Biochemist: The target is a bacterial FAS1-like dehydratase domain-containing protein.

Its sequence is: MNDDIPDAAFKLIGVEKRREYLVTKKDIRRFAQAIGDPNPLYYDEEYAKGTRFKSIVAPPLFGQAFGFEDVPPEQLQLDGSPIEAAIPIPARKLVGGGSVFENFIRFKPGDKIIVQSKITDIYTKQGKRGRLYFIVHETCFYKQMNELAAREVTTFIKRR

The starting minibinder is: MNRDALLEAAKKYFEEQGESVDDLREQVQRLAQKDDDDDGEDNQVYKLNFLIRLYIIVNYLLQQ

Backbone model:
Amino acid sequence: MNDDIPDAAFKLIGVEKRREYLVTKKDIRRFAQAIGDPNPLYYDEEYAKGTRFKSIVAPPLFGQAFGFEDVPPEQLQLDGSPIEAAIPIPARKLVGGGSVFENFIRFKPGDKIIVQSKITDIYTKQGKRGRLYFIVHETCFYKQMNELAAREVTTFIKRR
Amino acid sequence: MNRDALLEAAKKYFEEQGESVDDLREQVQRLAQKDDDDDGEDNQVYKLNFLIRLYIIVNYLLQQ
Repeated sequence: MNDDIPDAAFKLIGVEKRREYLVTKKDIRRFAQAIGDPNPLYYDEEYAKGTRFKSIVAPPLFGQAFGFEDVPPEQLQLDGSPIEAAIPIPARKLVGGGSVFENFIRFKPGDKIIVQSKITDIYTKQGKRGRLYFIVHETCFYKQMNELAAREVTTFIKRR
Repeated sequence: MNRDALLEAAKKYFEEQGESVDDLREQVQRLAQKDDDDDGEDNQVYKLNFLIRLYIIVNYLLQQ
């Protein structure tokens, strides 16, 4: 059994993926519903005009809507990657991880967002049930004029 | 696999990790209410375990 990280996996480090997204009021409302947040800021334009934002804004965690790649759900793995783009490591079972999500500027309806993501690191540690593989992703969300609005660093922990 | 199959796979995974969907929903709602505390700060930092993150994303995808 080879527990090393294959060269093919290391070559994925630093490879950027990019997609674009137009923020809509409909998606903001649906995301707020998905997280169970009834705050009228996400639903009611008149209410939102009276806030410091002067408009509807997305919940701070709205970047989570892009945590999975934009493919049909049946093609997705639980880490959000397409089945055919699985990282070539000898570990398929997702057993842990988490993310740190930073929101610097709230998204508004009409914003065009550039979503850039990459794997920043792949490393291993010995666990009690075998070698653990850590895959670290960074996703940056840019508004117009390359303004950084949000950033997420996600670690997936996999084992054989 | 369709949307229902994705939901069932996620529910099975949550159960295998010892979490109920209802418990995850409550955790996400508490996290969302923290967002609503409106300290006026744009620089908010959230730490999400992978189950909370997965729950949010799957729930959103099912609404599309």

Structural biologist: Every structure and binding effect here is a computer prediction, not a measurement.

Biochemist: The first trial is R53H, in the binder's third helix. What happens?

Structural biologist: The modelled interface deteriorates sharply. Arginine forms a salt bridge with target E152 and lies against target T154. The shorter, mostly neutral histidine instead hydrogen-bonds to target Q64 and touches target F68, while binder Y13 and A32 lose packing. The missing charge pair is a plausible cause. The starting design remains our baseline.

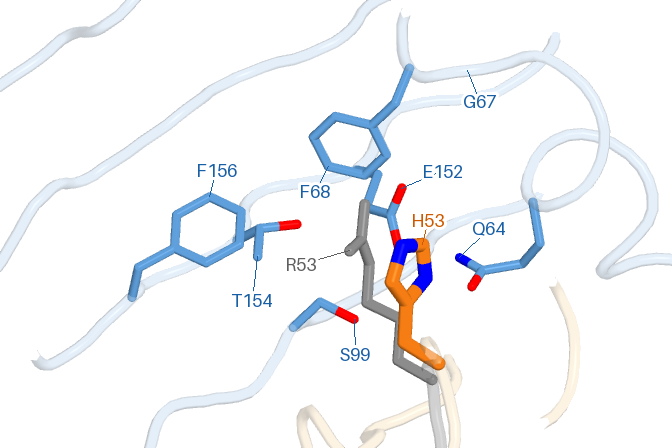
R53H, with the old side chain gray, the new one orange, and target residues including Q64, F68 and E152 blue. Only one of the repeated predictions is pictured each time, with dashes for its possible hydrogen bonds; a bond that most other predictions lack is treated as absent in the text.

Biochemist: What about L6I in the first helix, with Y60V in the third?

Structural biologist: That pair scores below the baseline. Binder residue 6 shifts from target P73 to L76. At binder position 60, valine keeps tyrosine's contacts with target F31 and A65 but loses R30. It may be too small for the site, though either mutation could be responsible.

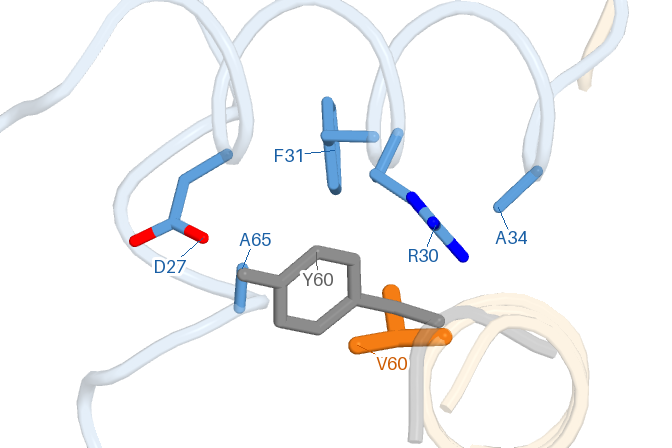
Y60V beside target R30, F31 and A65.

Biochemist: And A32V, in the second helix?

Structural biologist: The modelled interface improves, so A32V joins the baseline. Valine touches target I35 and D37, as alanine does, and binder Q29 gains a hydrogen bond to the backbone of target I35. A slightly larger nonpolar side chain probably fills this space more snugly.

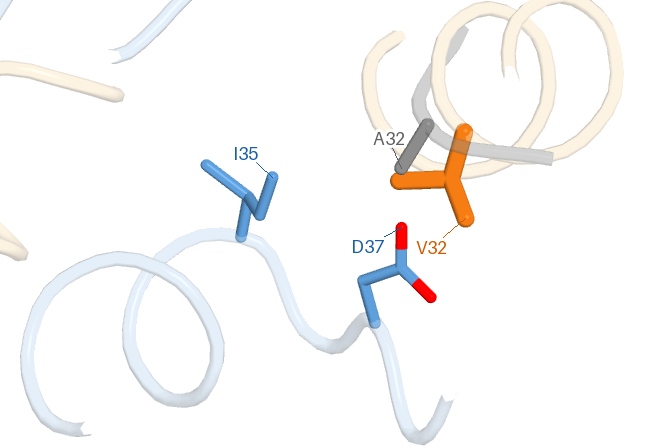
A32V beside target I35 and D37.

Biochemist: Next comes D42S, in the loop before the binder's strand, with R53Y.

Structural biologist: This variant is much less likely to bind, by the model. Serine gives up the salt bridge to target R52 and only grazes target N103. Tyrosine rests against target F68, S99, T154 and F156, but cannot form the salt bridge to E152. The added packing apparently fails to replace the charge pairs, whose separate costs are unknown.

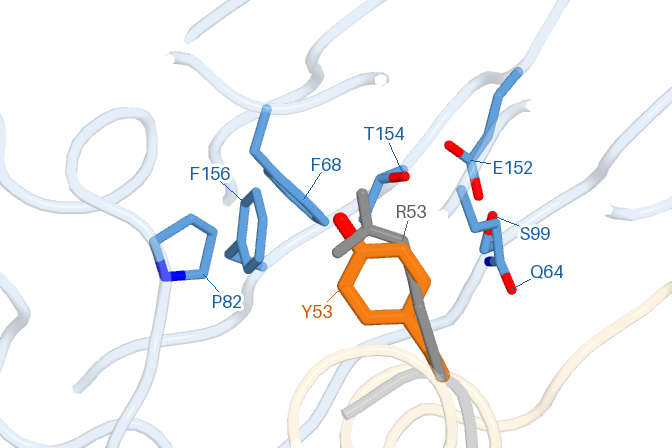
R53Y among target F68, S99, E152, T154 and F156.

Biochemist: How does V32L fare alongside L51R, in the third helix?

Structural biologist: It underperforms badly in silico. Binder L32 still meets target I35 and D37, and binder residue 51 has no stable target contact in either form. Elsewhere, binder Y13 loses its hold on target L78 and L94. Leucine might be too bulky, or arginine might disturb the binder's fold; the trial cannot separate them.

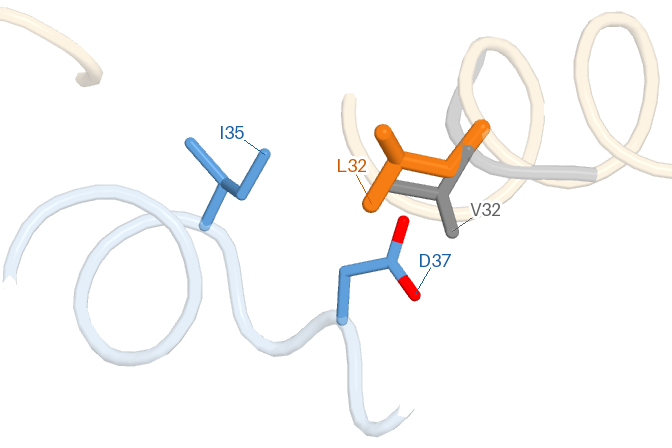
V32L next to target I35 and D37.

Biochemist: What follows from Y13S in the first helix and N43S just before the strand?

Structural biologist: The modelled interaction gets weaker. Tyrosine leans on target L78 and hydrogen-bonds to the backbone of target L94, whereas serine bonds to the backbone of target D79. Binder residue 43 only skims the target either way, so I suspect the lost ring, although Y13S is not isolated.

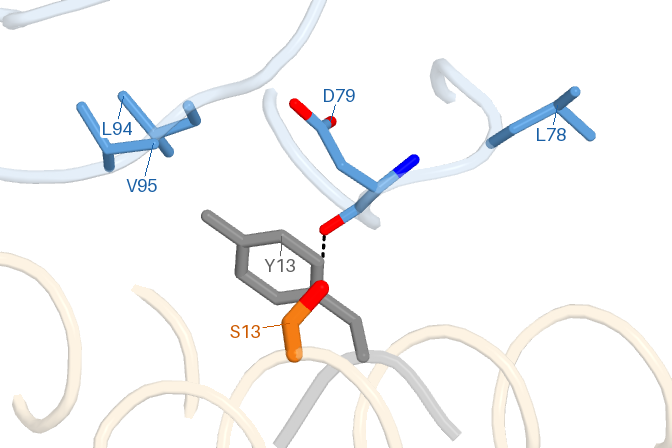
Y13S with target L78, D79 and L94.

Biochemist: And V45A in the strand, with F50A in the third helix?

Structural biologist: The design scores far below the baseline, and the model cannot place it reliably. In the baseline, binder V45 touches target E102, while binder F50 covers target L94 through G97 and shares a backbone hydrogen bond with G97. Alanine removes much of that nonpolar surface and favors strands less than valine does. Either change could loosen the docking.

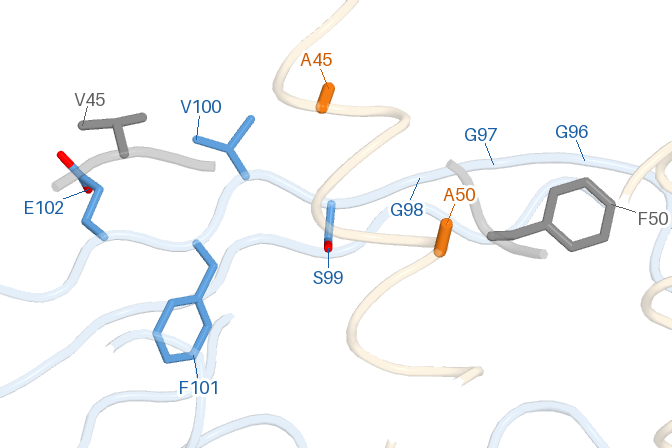
F50A and V45A, with the variant laid onto the earlier design's pose, along target G96 through E102.

Biochemist: What does Y46F do in the strand?

Structural biologist: The modelled interface is about as good as before, and the baseline stays. Both rings sit against target P60 and L61, and the backbone hydrogen bond with target F101 persists. Tyrosine's hydroxyl therefore seems dispensable.

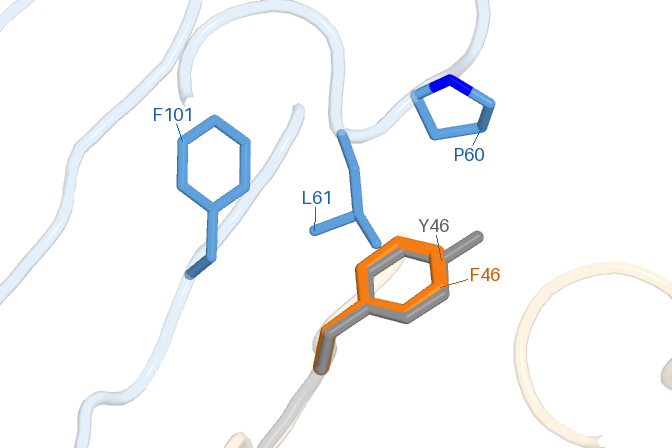
Y46F beside target P60, L61 and F101.

Biochemist: Now M1W, at the binder's amino terminus, together with R53H?

Structural biologist: They underperform in silico. Tryptophan keeps methionine's contact with target P73 but loses the packing and hydrogen bond with target E74. Histidine again trades target E152 and T154 for Q64 and F68. Its earlier result alone makes it the likelier cause.

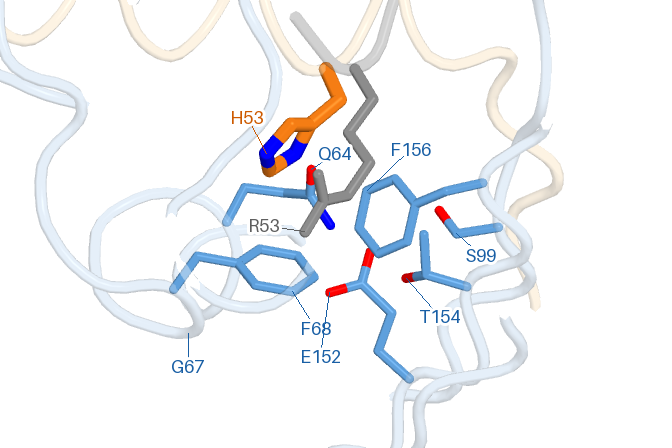
R53H near target Q64, F68, E152 and T154.

Biochemist: How about E15K, in the first helix, with R53K?

Structural biologist: They score about level with the baseline and are not kept. Binder residue 15 makes no lasting target contact either way. Lysine preserves the salt bridge to target E152, hydrogen-bonds to target Q64 and touches target F68 and S99. That suggests a long, positively charged side chain is what matters here.

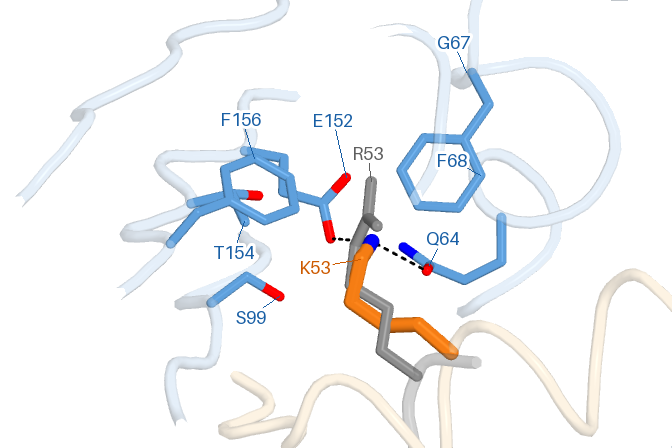
R53K among target Q64, F68, S99 and E152.

Biochemist: And R53E on its own?

Structural biologist: By the model, it is less likely to bind. Glutamate hydrogen-bonds to target S99, but places a negative charge near target E152, where arginine offers a positive one. Repulsion is a reasonable explanation, and the binder's third helix also loses contacts with target Q64, G67 and F68.

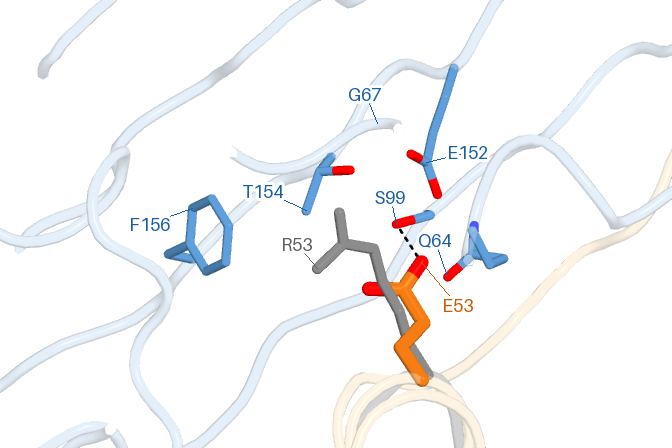
R53E near target S99 and E152.

Biochemist: What happens with Y60F and, at the binder's carboxyl terminus, Q64P?

Structural biologist: The modelled interaction gets stronger, and both enter the baseline. Phenylalanine retains target R30, F31 and A65, adds D27, and hydrogen-bonds through its backbone to R30. Binder residue 64 goes from brushing target D27 and R30 to making a backbone hydrogen bond with target R29. The ring may settle better without its hydroxyl, or proline may steady the tail; neither earns the credit alone.

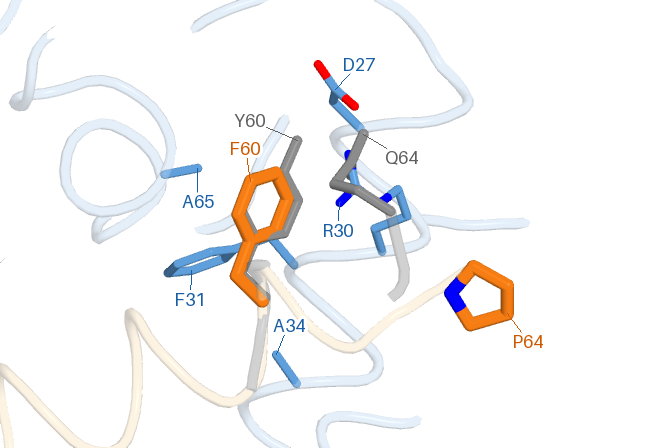
Y60F and Q64P by target D27, R30, F31 and A65.

Biochemist: Next is K47G in the strand, with L61F in the third helix.

Structural biologist: Here the modelled interface deteriorates. Binder K47 only skims target S99 and V100, and glycine keeps just the faint S99 contact. Phenylalanine meets target F68 more fully than leucine does, but binder R53 loses target T154. Glycine's flexibility may destabilize the strand, or the larger ring may shift the helix.

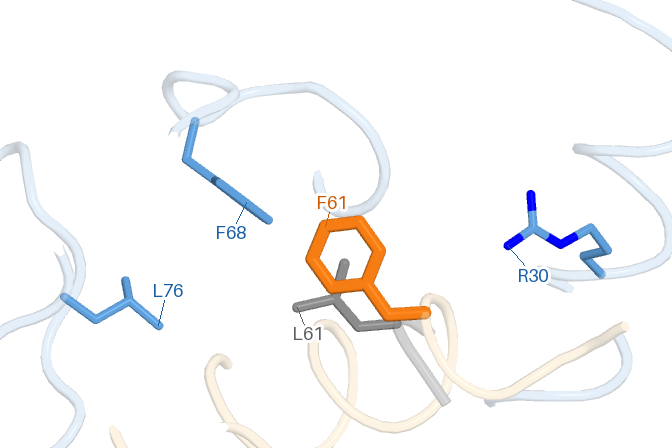
L61F beside target R30, F68 and L76.

Biochemist: What about L6F, in the first helix?

Structural biologist: It scores below the baseline. Leucine hardly reaches target P73, while phenylalanine lies against both P73 and L76; binder Q44 meanwhile loses target P60. These contacts don't clearly explain the decline.

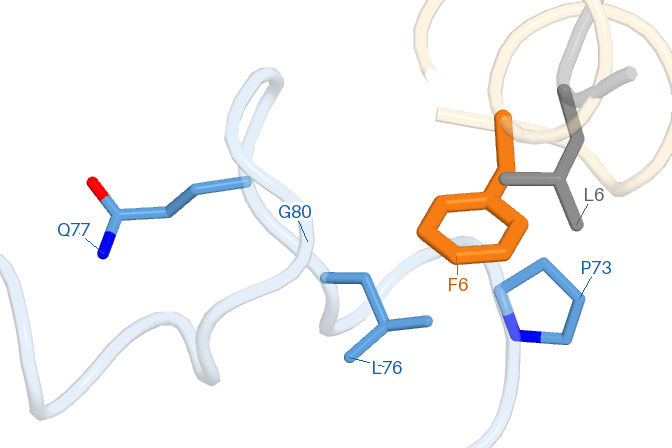
L6F near target P73 and L76, with the old binder laid onto the new pose.

Biochemist: And N43K with V45T, around the start of the strand?

Structural biologist: The modelled interaction is essentially unchanged, so neither is kept. Lysine turns asparagine's glancing contacts into a salt bridge with target E102 and packing against target F104. Threonine touches target E102 as valine does. Losses elsewhere, including binder Y13's hydrogen bond, may offset the gains.

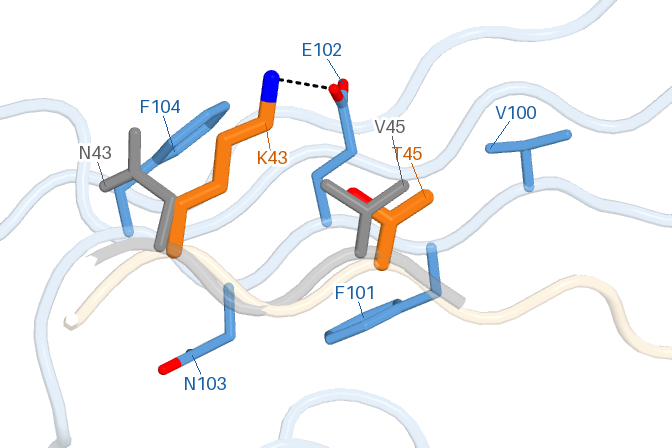
N43K and V45T along target E102, N103 and F104.

Biochemist: How does M1L do with D35I, in the second helix?

Structural biologist: The pair outperforms the baseline in silico and is carried forward. Binder residue 1 moves from target E74 to P73. Isoleucine keeps aspartate's contact with target P60 while removing a negative charge near target D37, and binder L31 and L48 gain contact with target L61. Relief of repulsion is plausible, though M1L may contribute.

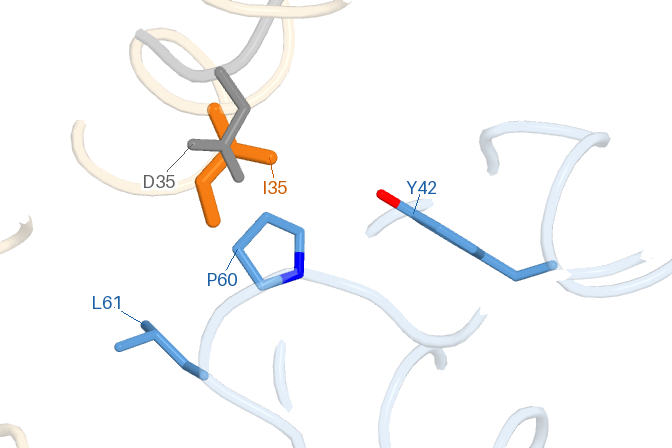
D35I beside target Y42, P60 and L61.

Biochemist: What does Y46F do on this baseline?

Structural biologist: It scores about the same, and tyrosine stays. The contacts with target P60 and L61 and the backbone bond to target F101 all survive, again suggesting that the hydroxyl adds little.

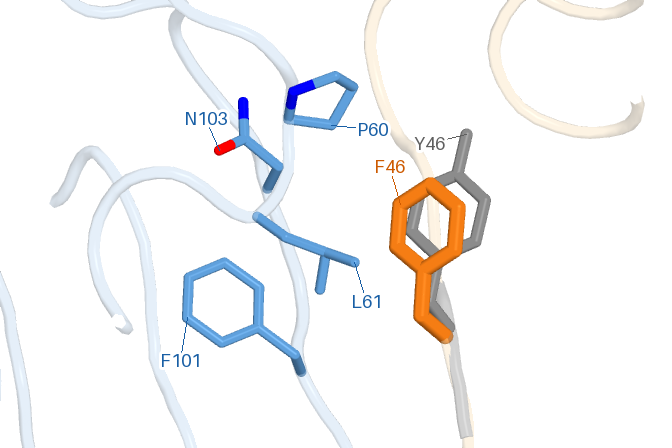
Y46F with target P60, L61, F101 and N103.

Biochemist: And L1M with D39E, in the loop after the second helix?

Structural biologist: There is no real change in silico, so the baseline holds. Methionine touches target P73 more faintly than leucine. Aspartate scarcely reaches target F53 and R106, whereas glutamate hydrogen-bonds to target N39, touches L41 and bonds through its backbone to R52. Such polar contacts in a loop may gain little over contact with water.

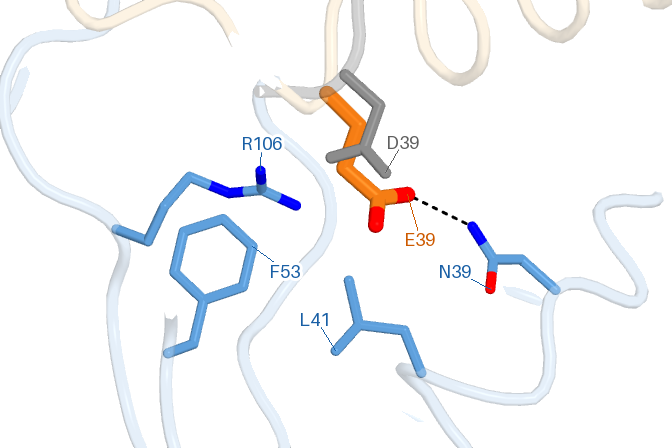
D39E among target N39, L41, F53 and R106.

Biochemist: What about K47E, in the strand?

Structural biologist: The modelled interface holds steady, and the mutation is not adopted. Either side chain only brushes target S99 and V100, which probably explains why reversing the charge matters so little.

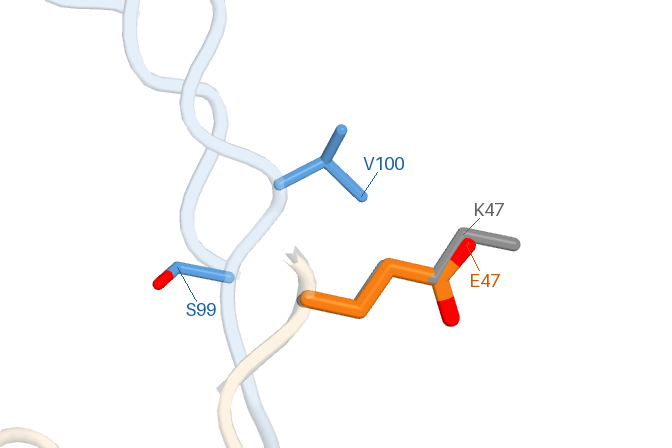
K47E beside target S99 and V100.

Biochemist: Which design is best overall?

Structural biologist: The one carrying M1L, A32V, D35I, Y60F and Q64P. It scores far above the start, and its interface is predicted with confidence.

Its sequence is: LNRDALLEAAKKYFEEQGESVDDLREQVQRLVQKIDDDDGEDNQVYKLNFLIRLYIIVNFLLQP

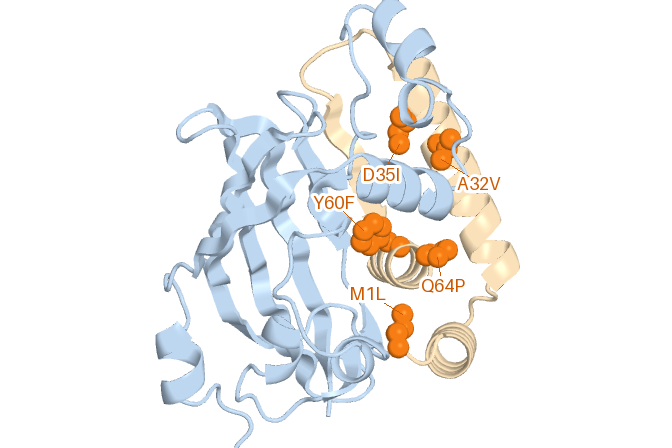
The whole final complex, with the target pale blue, the binder pale orange and side chains that differ from the start as orange spheres.

Biochemist: So what does this target want from a binder?

Structural biologist: The predictions favor a binder strand that pairs its backbone with target S99, F101 and N103, flanked by nonpolar packing. On the binder, that means either tyrosine or phenylalanine at 46, and probably retaining V45, F50 and Y13, although those are only changed in paired mutations. Binder position 53 does best with arginine or lysine facing target E152, and binder D42 offers another charge pair with target R52.

They also favor valine at binder position 32, against target I35. With less certainty about individual credit, they favor phenylalanine at 60, against target R30 and F31, proline at 64, leucine at 1, and a nonpolar residue at 35, near target D37.

The changes to avoid, by the model, are removing the positive charge at binder position 53 and, probably, shrinking the aromatic anchors or putting glycine in the strand. Extra bulk is no sure gain either: variants with phenylalanine at binder position 6 or 61 make new contacts yet underperform in silico.